Researcher: The target is a glutaredoxin domain-containing protein from Flavobacteriaceae.

Target sequence: MKKSTAIILFLMLCLGQQLSAQQNQSKTTPVSEKKVMIVYGSDECHHCTDTKKYLKENNIEFVFYDIDKNQEALKEMLFKLKNANISLNNLSIPVIDKQGVIFTNDIPFEAFLKKLN

Starting nanobody, numbered sequentially along the chain: EVQLVESGGGLVQPGGSLRLSCAASGFTISDNAMSWVRQAPGKGLEWIGKIGTGGSALYNPSLQSLVTISRDNSKNTLYLQMNSLRAEDTATYYCARAIAFSPSSSGYWGQGTTVTVSS

Co-folded model of the target and the binder:
Amino acid sequence: MKKSTAIILFLMLCLGQQLSAQQNQSKTTPVSEKKVMIVYGSDECHHCTDTKKYLKENNIEFVFYDIDKNQEALKEMLFKLKNANISLNNLSIPVIDKQGVIFTNDIPFEAFLKKLN
Amino acid sequence: EVQLVESGGGLVQPGGSLRLSCAASGFTISDNAMSWVRQAPGKGLEWIGKIGTGGSALYNPSLQSLVTISRDNSKNTLYLQMNSLRAEDTATYYCARAIAFSPSSSGYWGQGTTVTVSS
């Protein structure tokens, strides 16, 4: 039994590893349904009302949920934050669902507004 | 003038229980969503939960088994019952009007009451 036999066995093992790696991934991108932007916030939140004003002025379609008044919307927001691995520590509202991409008001507000385009 | 005054904090042993109070004046707590928030030393604010105008509470899922929010409308007072306390629950606890995730919101906040969980 010579080194040539060991090389053939090594190649067979590499093929097995390659097969496992290919099985790994269709990471389905989160293909959201074609949806309008969702804004979770409060009418008592200045940045939330400024966000609504910005969206209206830029003709961006959106749905606003007031999480002070709508407990199901609050549950929905919390679920989306968990699935996106966004902590509730230092959470800033509004929270945005932009066609399945979840983000918060965690940067300077003018930069946050630019992300809505 | 709107005021919120938290009380009932202190030193408690691990596994213990504590009830915090938040006395409200200048508004009716049953007409408002009310929240509890905490801040551990050197950490950010953590939302505990809220009680809505209808009296239903919703909690941070990570704390749901440890806390209960209630109110007594006749005393205009909000409560936070905490059970099975751990060292990681050491924090300053605040009540707030509206859902208070961030101090940048326009809500009214109390001064806080400090809970220390230590043997």
């Amino acid at each position: 039994m010579k080194k040539s036999t060991a090389i053939i066995l090594f190649l067979m093992l590499c093929l097995g590893q390659q097969l496992s790696a290919q099985q790994n991934q269709s990471k389905t991108t989160p293909v959201s349904e074609k949806k309008v932007m969702i804004v979770y916030g409060s009418d008592e939140c200045h940045h939330c009302t400024d966000t609504k004003k910005y969206l209206k002025e830029n003709n961006i379609e959106f749905v606003f949920y007031d999480i002070d008044k709508n407990q199901e919307a609050l549950k929905e927001m919390l679920f989306k934050l968990k699935n996106a691995n966004i902590s509730l520590n230092n959470l800033s509202i509004p929270v945005i669902d932009k066609q399945g991409v979840i983000f918060t008001n965690d940067i300077p507000f003018e930069a946050f507004l630019k992300k809505l385009n | 003038e709107v005021q919120l005054v938290e009380s009932g904090g202190g030193l408690v042993q691990p596994g213990g229980s504590l009830r915090l109070s938040c006395a409200a004046s200048g508004f009716t707590i049953s007409d408002n969503a009310m929240s509890w928030v905490r801040q551990a030393p050197g950490k950010g604010l953590e939302w505990i939960g809220k009680i809505g105008t209808g009296g239903s509470a919703l909690y941070n899922p990570s704390l749901q088994s440890l806390v209960t929010i209630s109110r007594d409308n006749s005393k205009n007072t909000l409560y936070l019952q905490m059970n099975s306390l751990r060292a990681e629950d050491t924090a300053t606890y605040y009540c707030a009007r509206a859902i208070a995730f961030s101090p940048s919101s326009s809500g009214y906040w109390g001064q806080g009451t400090t809970v220390t969980v230590s043997s």

Modeller: None of these binders has been made or assayed, so all structures and outcomes are predictions.

Researcher: The first mutant has A33→G in the binder's CDR1 and A98→G in CDR3. Both alanines graze target D68, and A98 also grazes target E44. What happens?

Modeller: Predicted affinity rises sharply, and this becomes the parent sequence. The glycines hardly touch the target, but binder W47 gains packing against target L88, and binder K50 gains hydrogen bonds to target Q71. Removing the methyl groups may let the surfaces settle together, though neither change can be credited alone.

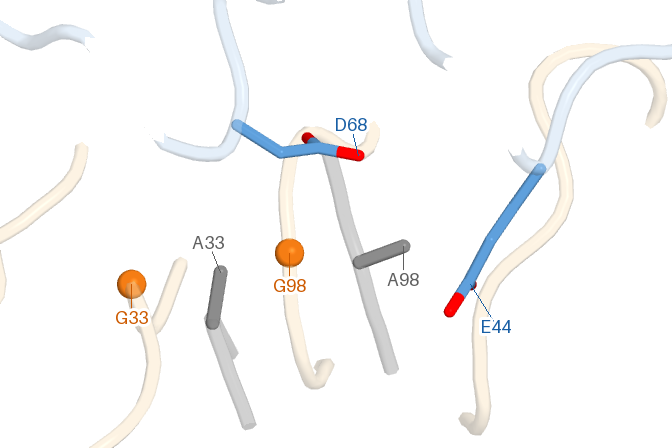
A98→G and A33→G near target E44 and D68, with old side chains gray, new ones orange and target residues blue. These views use one predicted model apiece and draw its polar contacts as dashes; only those that persist from model to model count as bonds in the text.

Researcher: What about G52→Q with I99→R? Binder G52, in CDR2, brushes target Q71. I99, in CDR3, lies against target I67, D68 and L74, and its backbone hydrogen-bonds to D68.

Modeller: The pair is predicted to be strongly deleterious. No reliable bound arrangement emerges, so crowding by the longer side chains is only a guess.

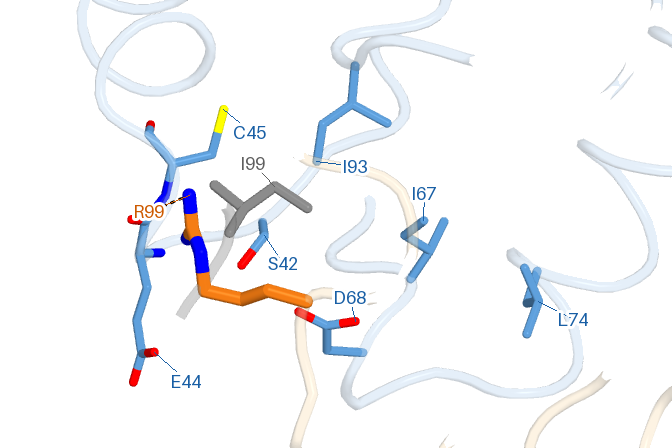
I99→R with target E44, I67, D68 and L74.

Researcher: And F101→R with S106→T, both in CDR3? Binder F101 rests on target L74, M77 and L91, while S106 has no lasting contact.

Modeller: Predicted affinity falls. R101 packs only against target I93, and binder I99 loses its packing on target D68, although binder S102 gains a backbone hydrogen bond with target L91. A charged group probably suits this hydrophobic patch poorly.

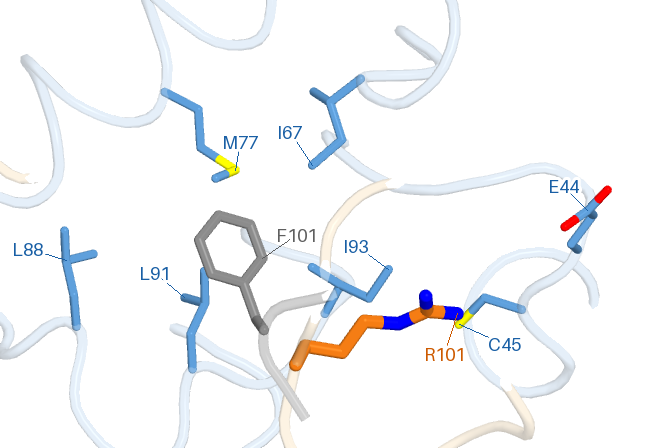
F101→R among target M77, L91 and I93.

Researcher: Suppose I99→K comes with S102→F, replacing the isoleucine on target I67, D68 and L74 and a CDR3 serine that skims target L91.

Modeller: The modelled interface deteriorates greatly. K99 forms a salt bridge with target E44 but gives up the old contacts, including the backbone bond to D68. F102 finds no steady partner, and binder K50 loses a hydrogen bond to target Q71. The salt bridge seems a poor exchange for the loop's original seating.

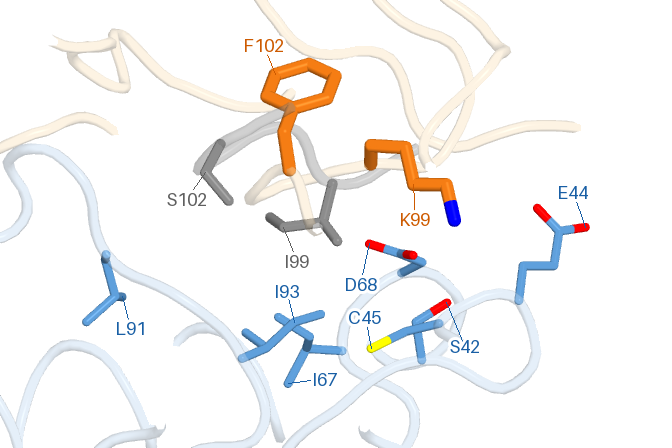
I99→K and S102→F with target E44, I67, D68 and L91.

Researcher: How does K50→R with G98→F fare? Binder K50, in CDR2, hydrogen-bonds to target Q71 and the backbone of I67 and D68, and packs against D68 and L74. G98 only grazes D68.

Modeller: Predicted affinity decreases. R50 gains a salt bridge with target D68, and F98 meets target E44 and D68, but the bonds to I67 and Q71 disappear. Lysine's compact amino group may fit this polar site better than a broad guanidinium.

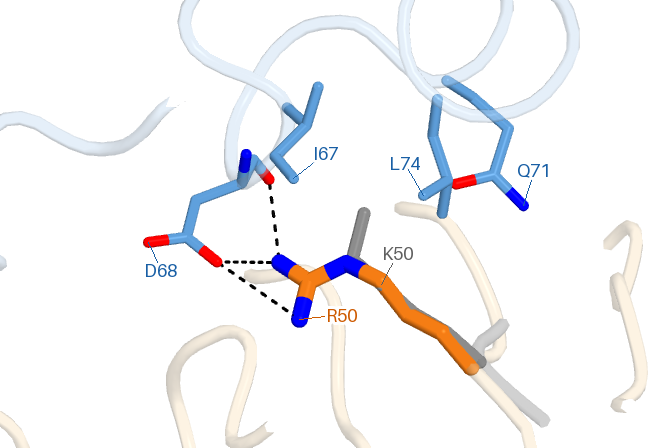
K50→R beside target I67, D68, Q71 and L74.

Researcher: Take G52→T with I99→S. The glycine scarcely reaches target Q71, and the isoleucine covers target I67, D68 and L74.

Modeller: There is a large fall in predicted affinity. T52 packs against target Q71, while S99 adds a hydrogen bond to target D68 but leaves L74. Binder K50 trades its Q71 bonds for a D68 salt bridge, and binder S56 bonds to Q71 through its side chain instead of its backbone. Added bulk at 52 or polarity at 99 may unsettle this network.

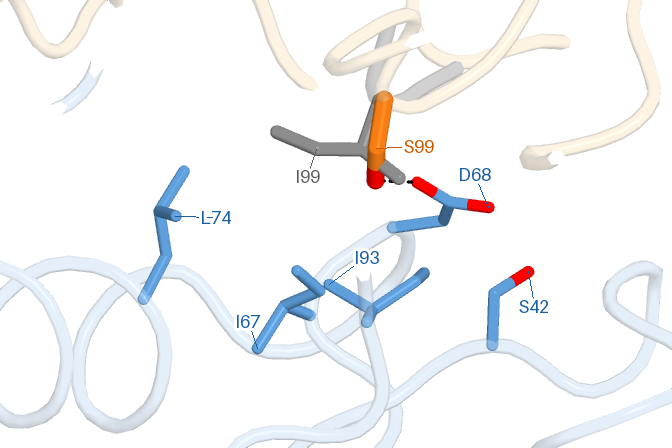
I99→S with target I67, D68 and L74.

Researcher: What of G33→R with L58→N? Binder G33 brushes target D68, and L58, in CDR2, lies along the target helix at Q71, L74, K75 and L78.

Modeller: Predicted affinity falls steeply. R33 packs against target D68, and CDR3 gains hydrogen bonds to target L91 and S92. N58 bonds to target Q71 but leaves K75 and L78, while binder K50 loses Q71 and W47 loses target L88. Asparagine probably cannot replace leucine's nonpolar cover of the helix.

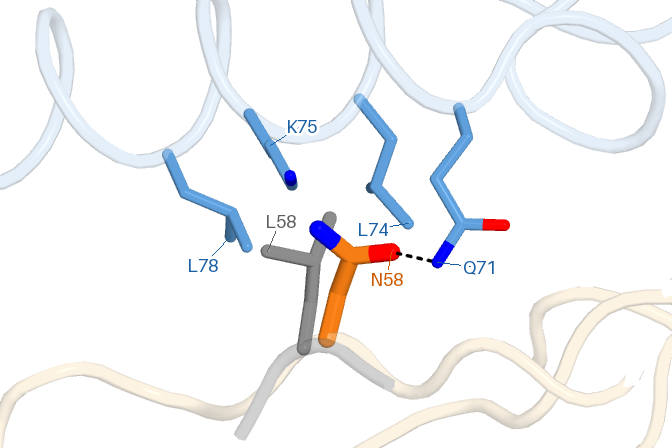
L58→N against target Q71, L74, K75 and L78.

Researcher: Now G52→Q with F101→T, changing the glycine near target Q71 and the ring on target L74, M77 and L91?

Modeller: This mutant is predicted to be highly deleterious. Its placement is too uncertain for contacts to explain why, though threonine may be too small and polar for that patch.

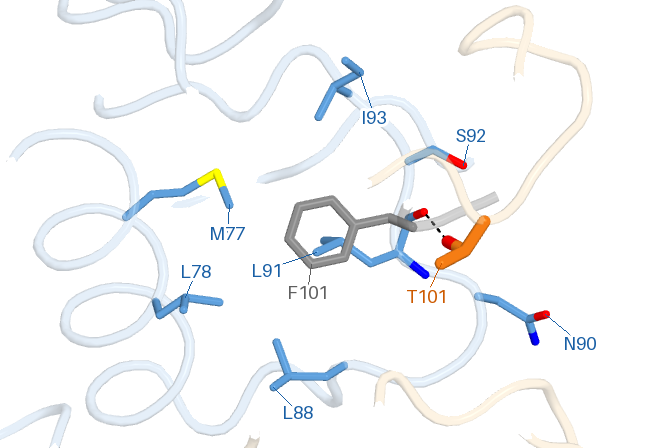
F101→T with target M77, L91 and I93.

Researcher: Consider L58→F with S104→F. The leucine spans target Q71, L74, K75 and L78, and the CDR3 serine just reaches target C45.

Modeller: The modelled interface deteriorates markedly. F104 meets target H47, but F58 misses target L78, and binder K50 and S56 lose their hydrogen bonds to target Q71. The helix may need leucine's shape as well as its hydrophobicity.

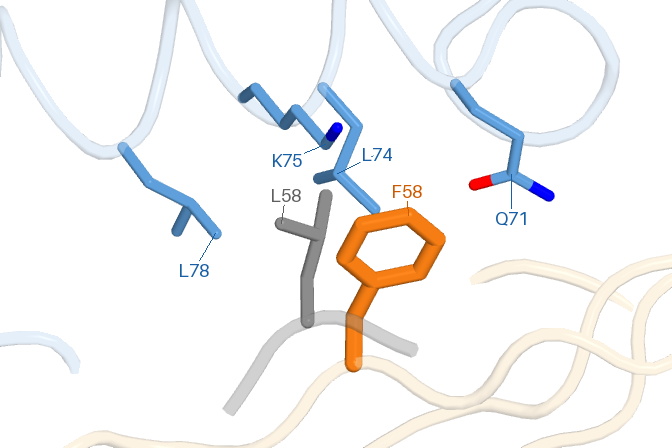
L58→F beside target Q71, L74, K75 and L78.

Researcher: And K50→Y with I99→Q? Both old residues contact target I67, D68 and L74, and the lysine also bonds to Q71.

Modeller: Predicted affinity decreases greatly. Q99 keeps the isoleucine's contacts, whereas Y50 holds target D68 and L74 but loses the bonds to I67 and Q71. That loss is a plausible cause, as is placing a polar amide against hydrophobic residues.

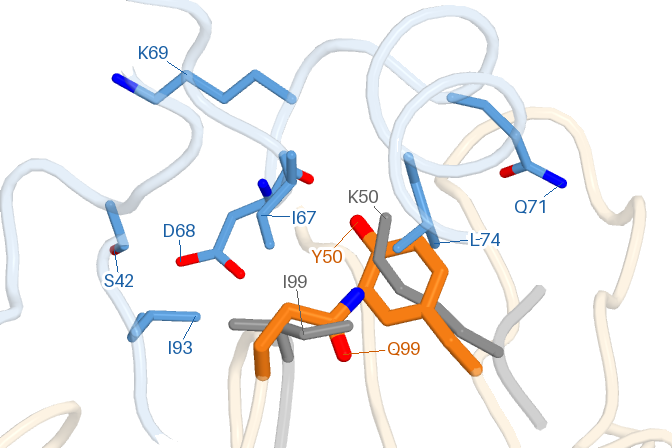
K50→Y and I99→Q with target I67, D68, Q71 and L74.

Researcher: What happens with S56→H and L58→N in CDR2? The serine's backbone bonds to target Q71, next to the leucine's stretch of helix.

Modeller: The combination is predicted to be deleterious. H56 hardly meets target Q71, and N58 retains only L74. Binder K50 gains a salt bridge with target D68 but loses its bond to I67 and one to Q71. CDR2 appears to sit less snugly on the helix.

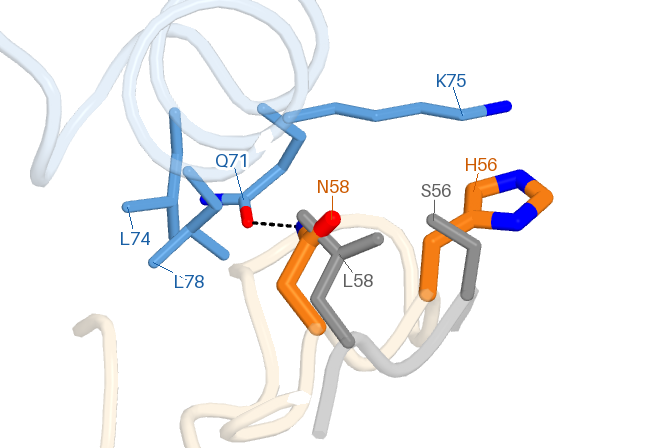
L58→N and S56→H along target Q71, L74, K75 and L78.

Researcher: How about L58→P with F101→V? These replace the leucine on the target helix and the ring on target L74, M77 and L91.

Modeller: Predicted affinity falls a long way, and there is no trustworthy complex to inspect. Proline might distort the binder's backbone, and both replacements offer less nonpolar surface.

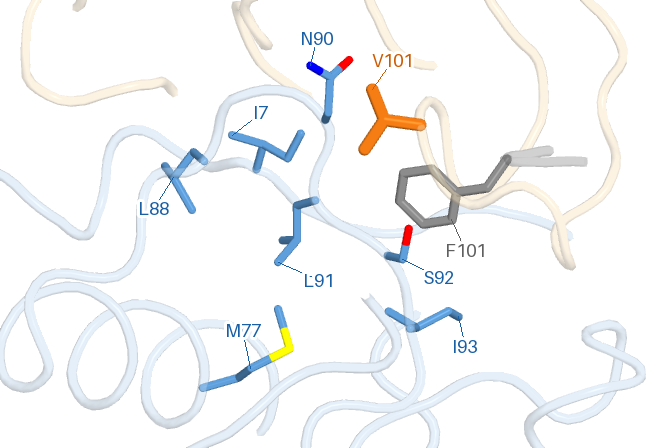
F101→V near target M77, L91 and I93.

Researcher: Next is F101→L with S102→G. The ring contacts target L74, M77 and L91, and the serine lightly touches L91.

Modeller: The modelled interface improves, and both changes join the parent sequence. L101 packs against target L91 and I93, G102 makes a backbone-to-backbone hydrogen bond with L91, and binder S104 bonds to the backbone of I93. Leucine keeps the contact hydrophobic, while glycine's flexibility may ease the backbone pairing.

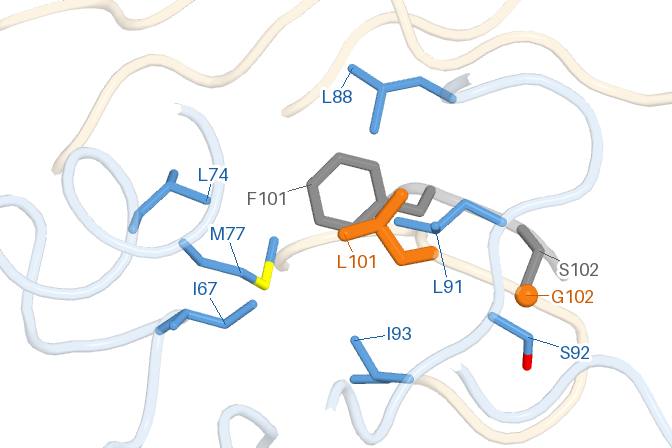
F101→L and S102→G with target M77, L91, S92 and I93.

Researcher: From that parent, what about I99→S with G102→R? The isoleucine still sits on target I67, D68 and L74, and the glycine pairs with target L91.

Modeller: Predicted affinity decreases. S99 touches target I67 and hydrogen-bonds to D68, but R102 has no stable contact, and binder S104 loses its bond to target I93. Binder W47 and P61 also leave target L74 and K82, respectively. Losing the L91 pairing probably contributes.

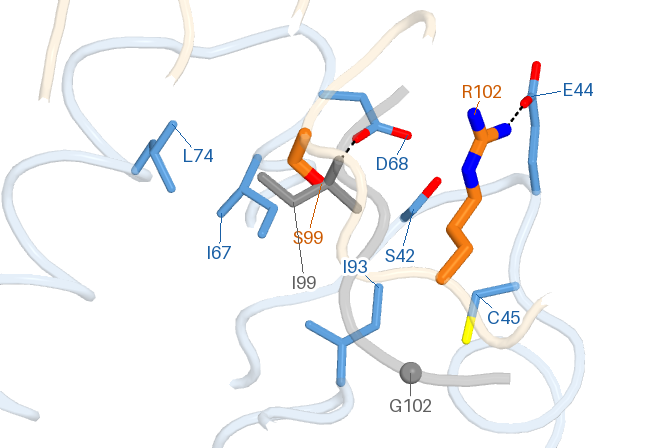
I99→S and G102→R with target I67, D68, L74 and I93.

Researcher: And S56→T with S104→Y? Binder S56 bonds through its backbone to target Q71, while S104 touches target H47 and bonds to the backbone of I93.

Modeller: Together they are predicted to be strongly deleterious. T56 preserves its bond. Y104 packs against target C45 and I93 without the serine's hydrogen bond, and binder L101 loses I93. The large ring may displace the loop.

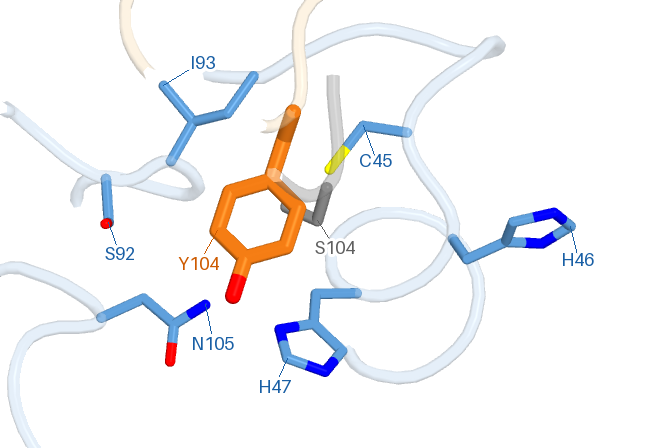
S104→Y near target C45, H47 and I93.

Researcher: What does I99→A with L101→F do? The isoleucine packs against target I67, D68 and L74, and the leucine against target L91 and I93.

Modeller: Predicted affinity increases, and both changes are kept. A99 retains target I67 and the backbone bond to D68, while F101 reaches target I67, M77, L91 and I93. Binder W47 loses target L74, P61 loses target K82, and S104 loses its I93 bond. The small alanine may give the ring room to sit more fully in the patch, though the two effects cannot be separated.

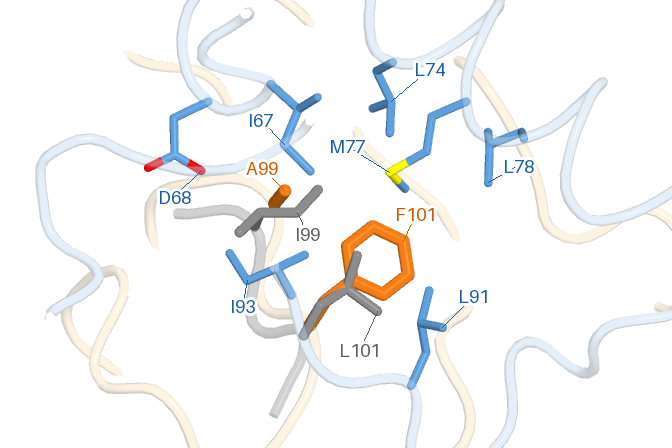
L101→F and I99→A among target I67, D68, M77, L91 and I93.

Researcher: Which sequence is best overall?

Modeller: That mutant, with predicted affinity far above the start. It carries A33→G, A98→G, I99→A and S102→G, with the original phenylalanine back at 101.

Its sequence: EVQLVESGGGLVQPGGSLRLSCAASGFTISDNGMSWVRQAPGKGLEWIGKIGTGGSALYNPSLQSLVTISRDNSKNTLYLQMNSLRAEDTATYYCARGAAFGPSSSGYWGQGTTVTVSS

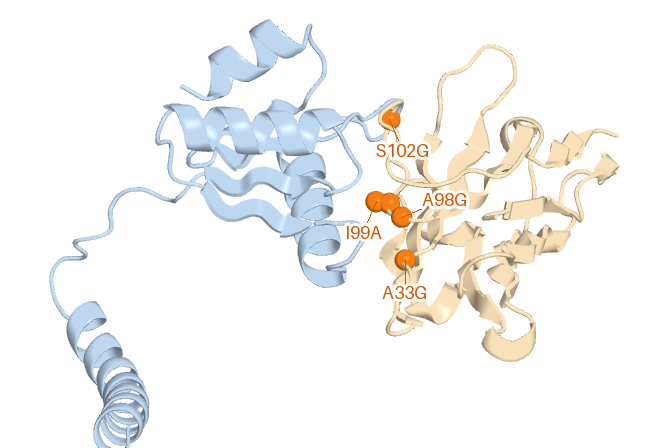
The final complex, with the target pale blue, the binder pale orange and side chains that differ from the start as orange spheres.

Researcher: What does this target want from a binder?

Modeller: The predictions favor hydrophobic packing around a hydrogen-bonded centre. In CDR2, that means lysine at 50 for target I67, D68 and Q71, the backbone of 56 on Q71, and leucine at 58 along the helix. In the binder's framework, the L45 backbone bonds to target N90, W47 covers target L78 and L88, and N60 also meets L88.

In CDR3, they favor a nonpolar residue at 99 that keeps its backbone bond to target D68, phenylalanine or leucine at 101 for the patch around target L91 and I93, and glycine at 102. Alanine at 99 with phenylalanine at 101 is the best predicted pairing.

They also favor keeping binder positions 33, 52, 98 and 104 small, and avoiding polar or charged side chains at 58, 99 and 101, or salt bridges gained at the expense of existing hydrogen bonds. Since every mutant carries two changes, these preferences for single positions remain inferences.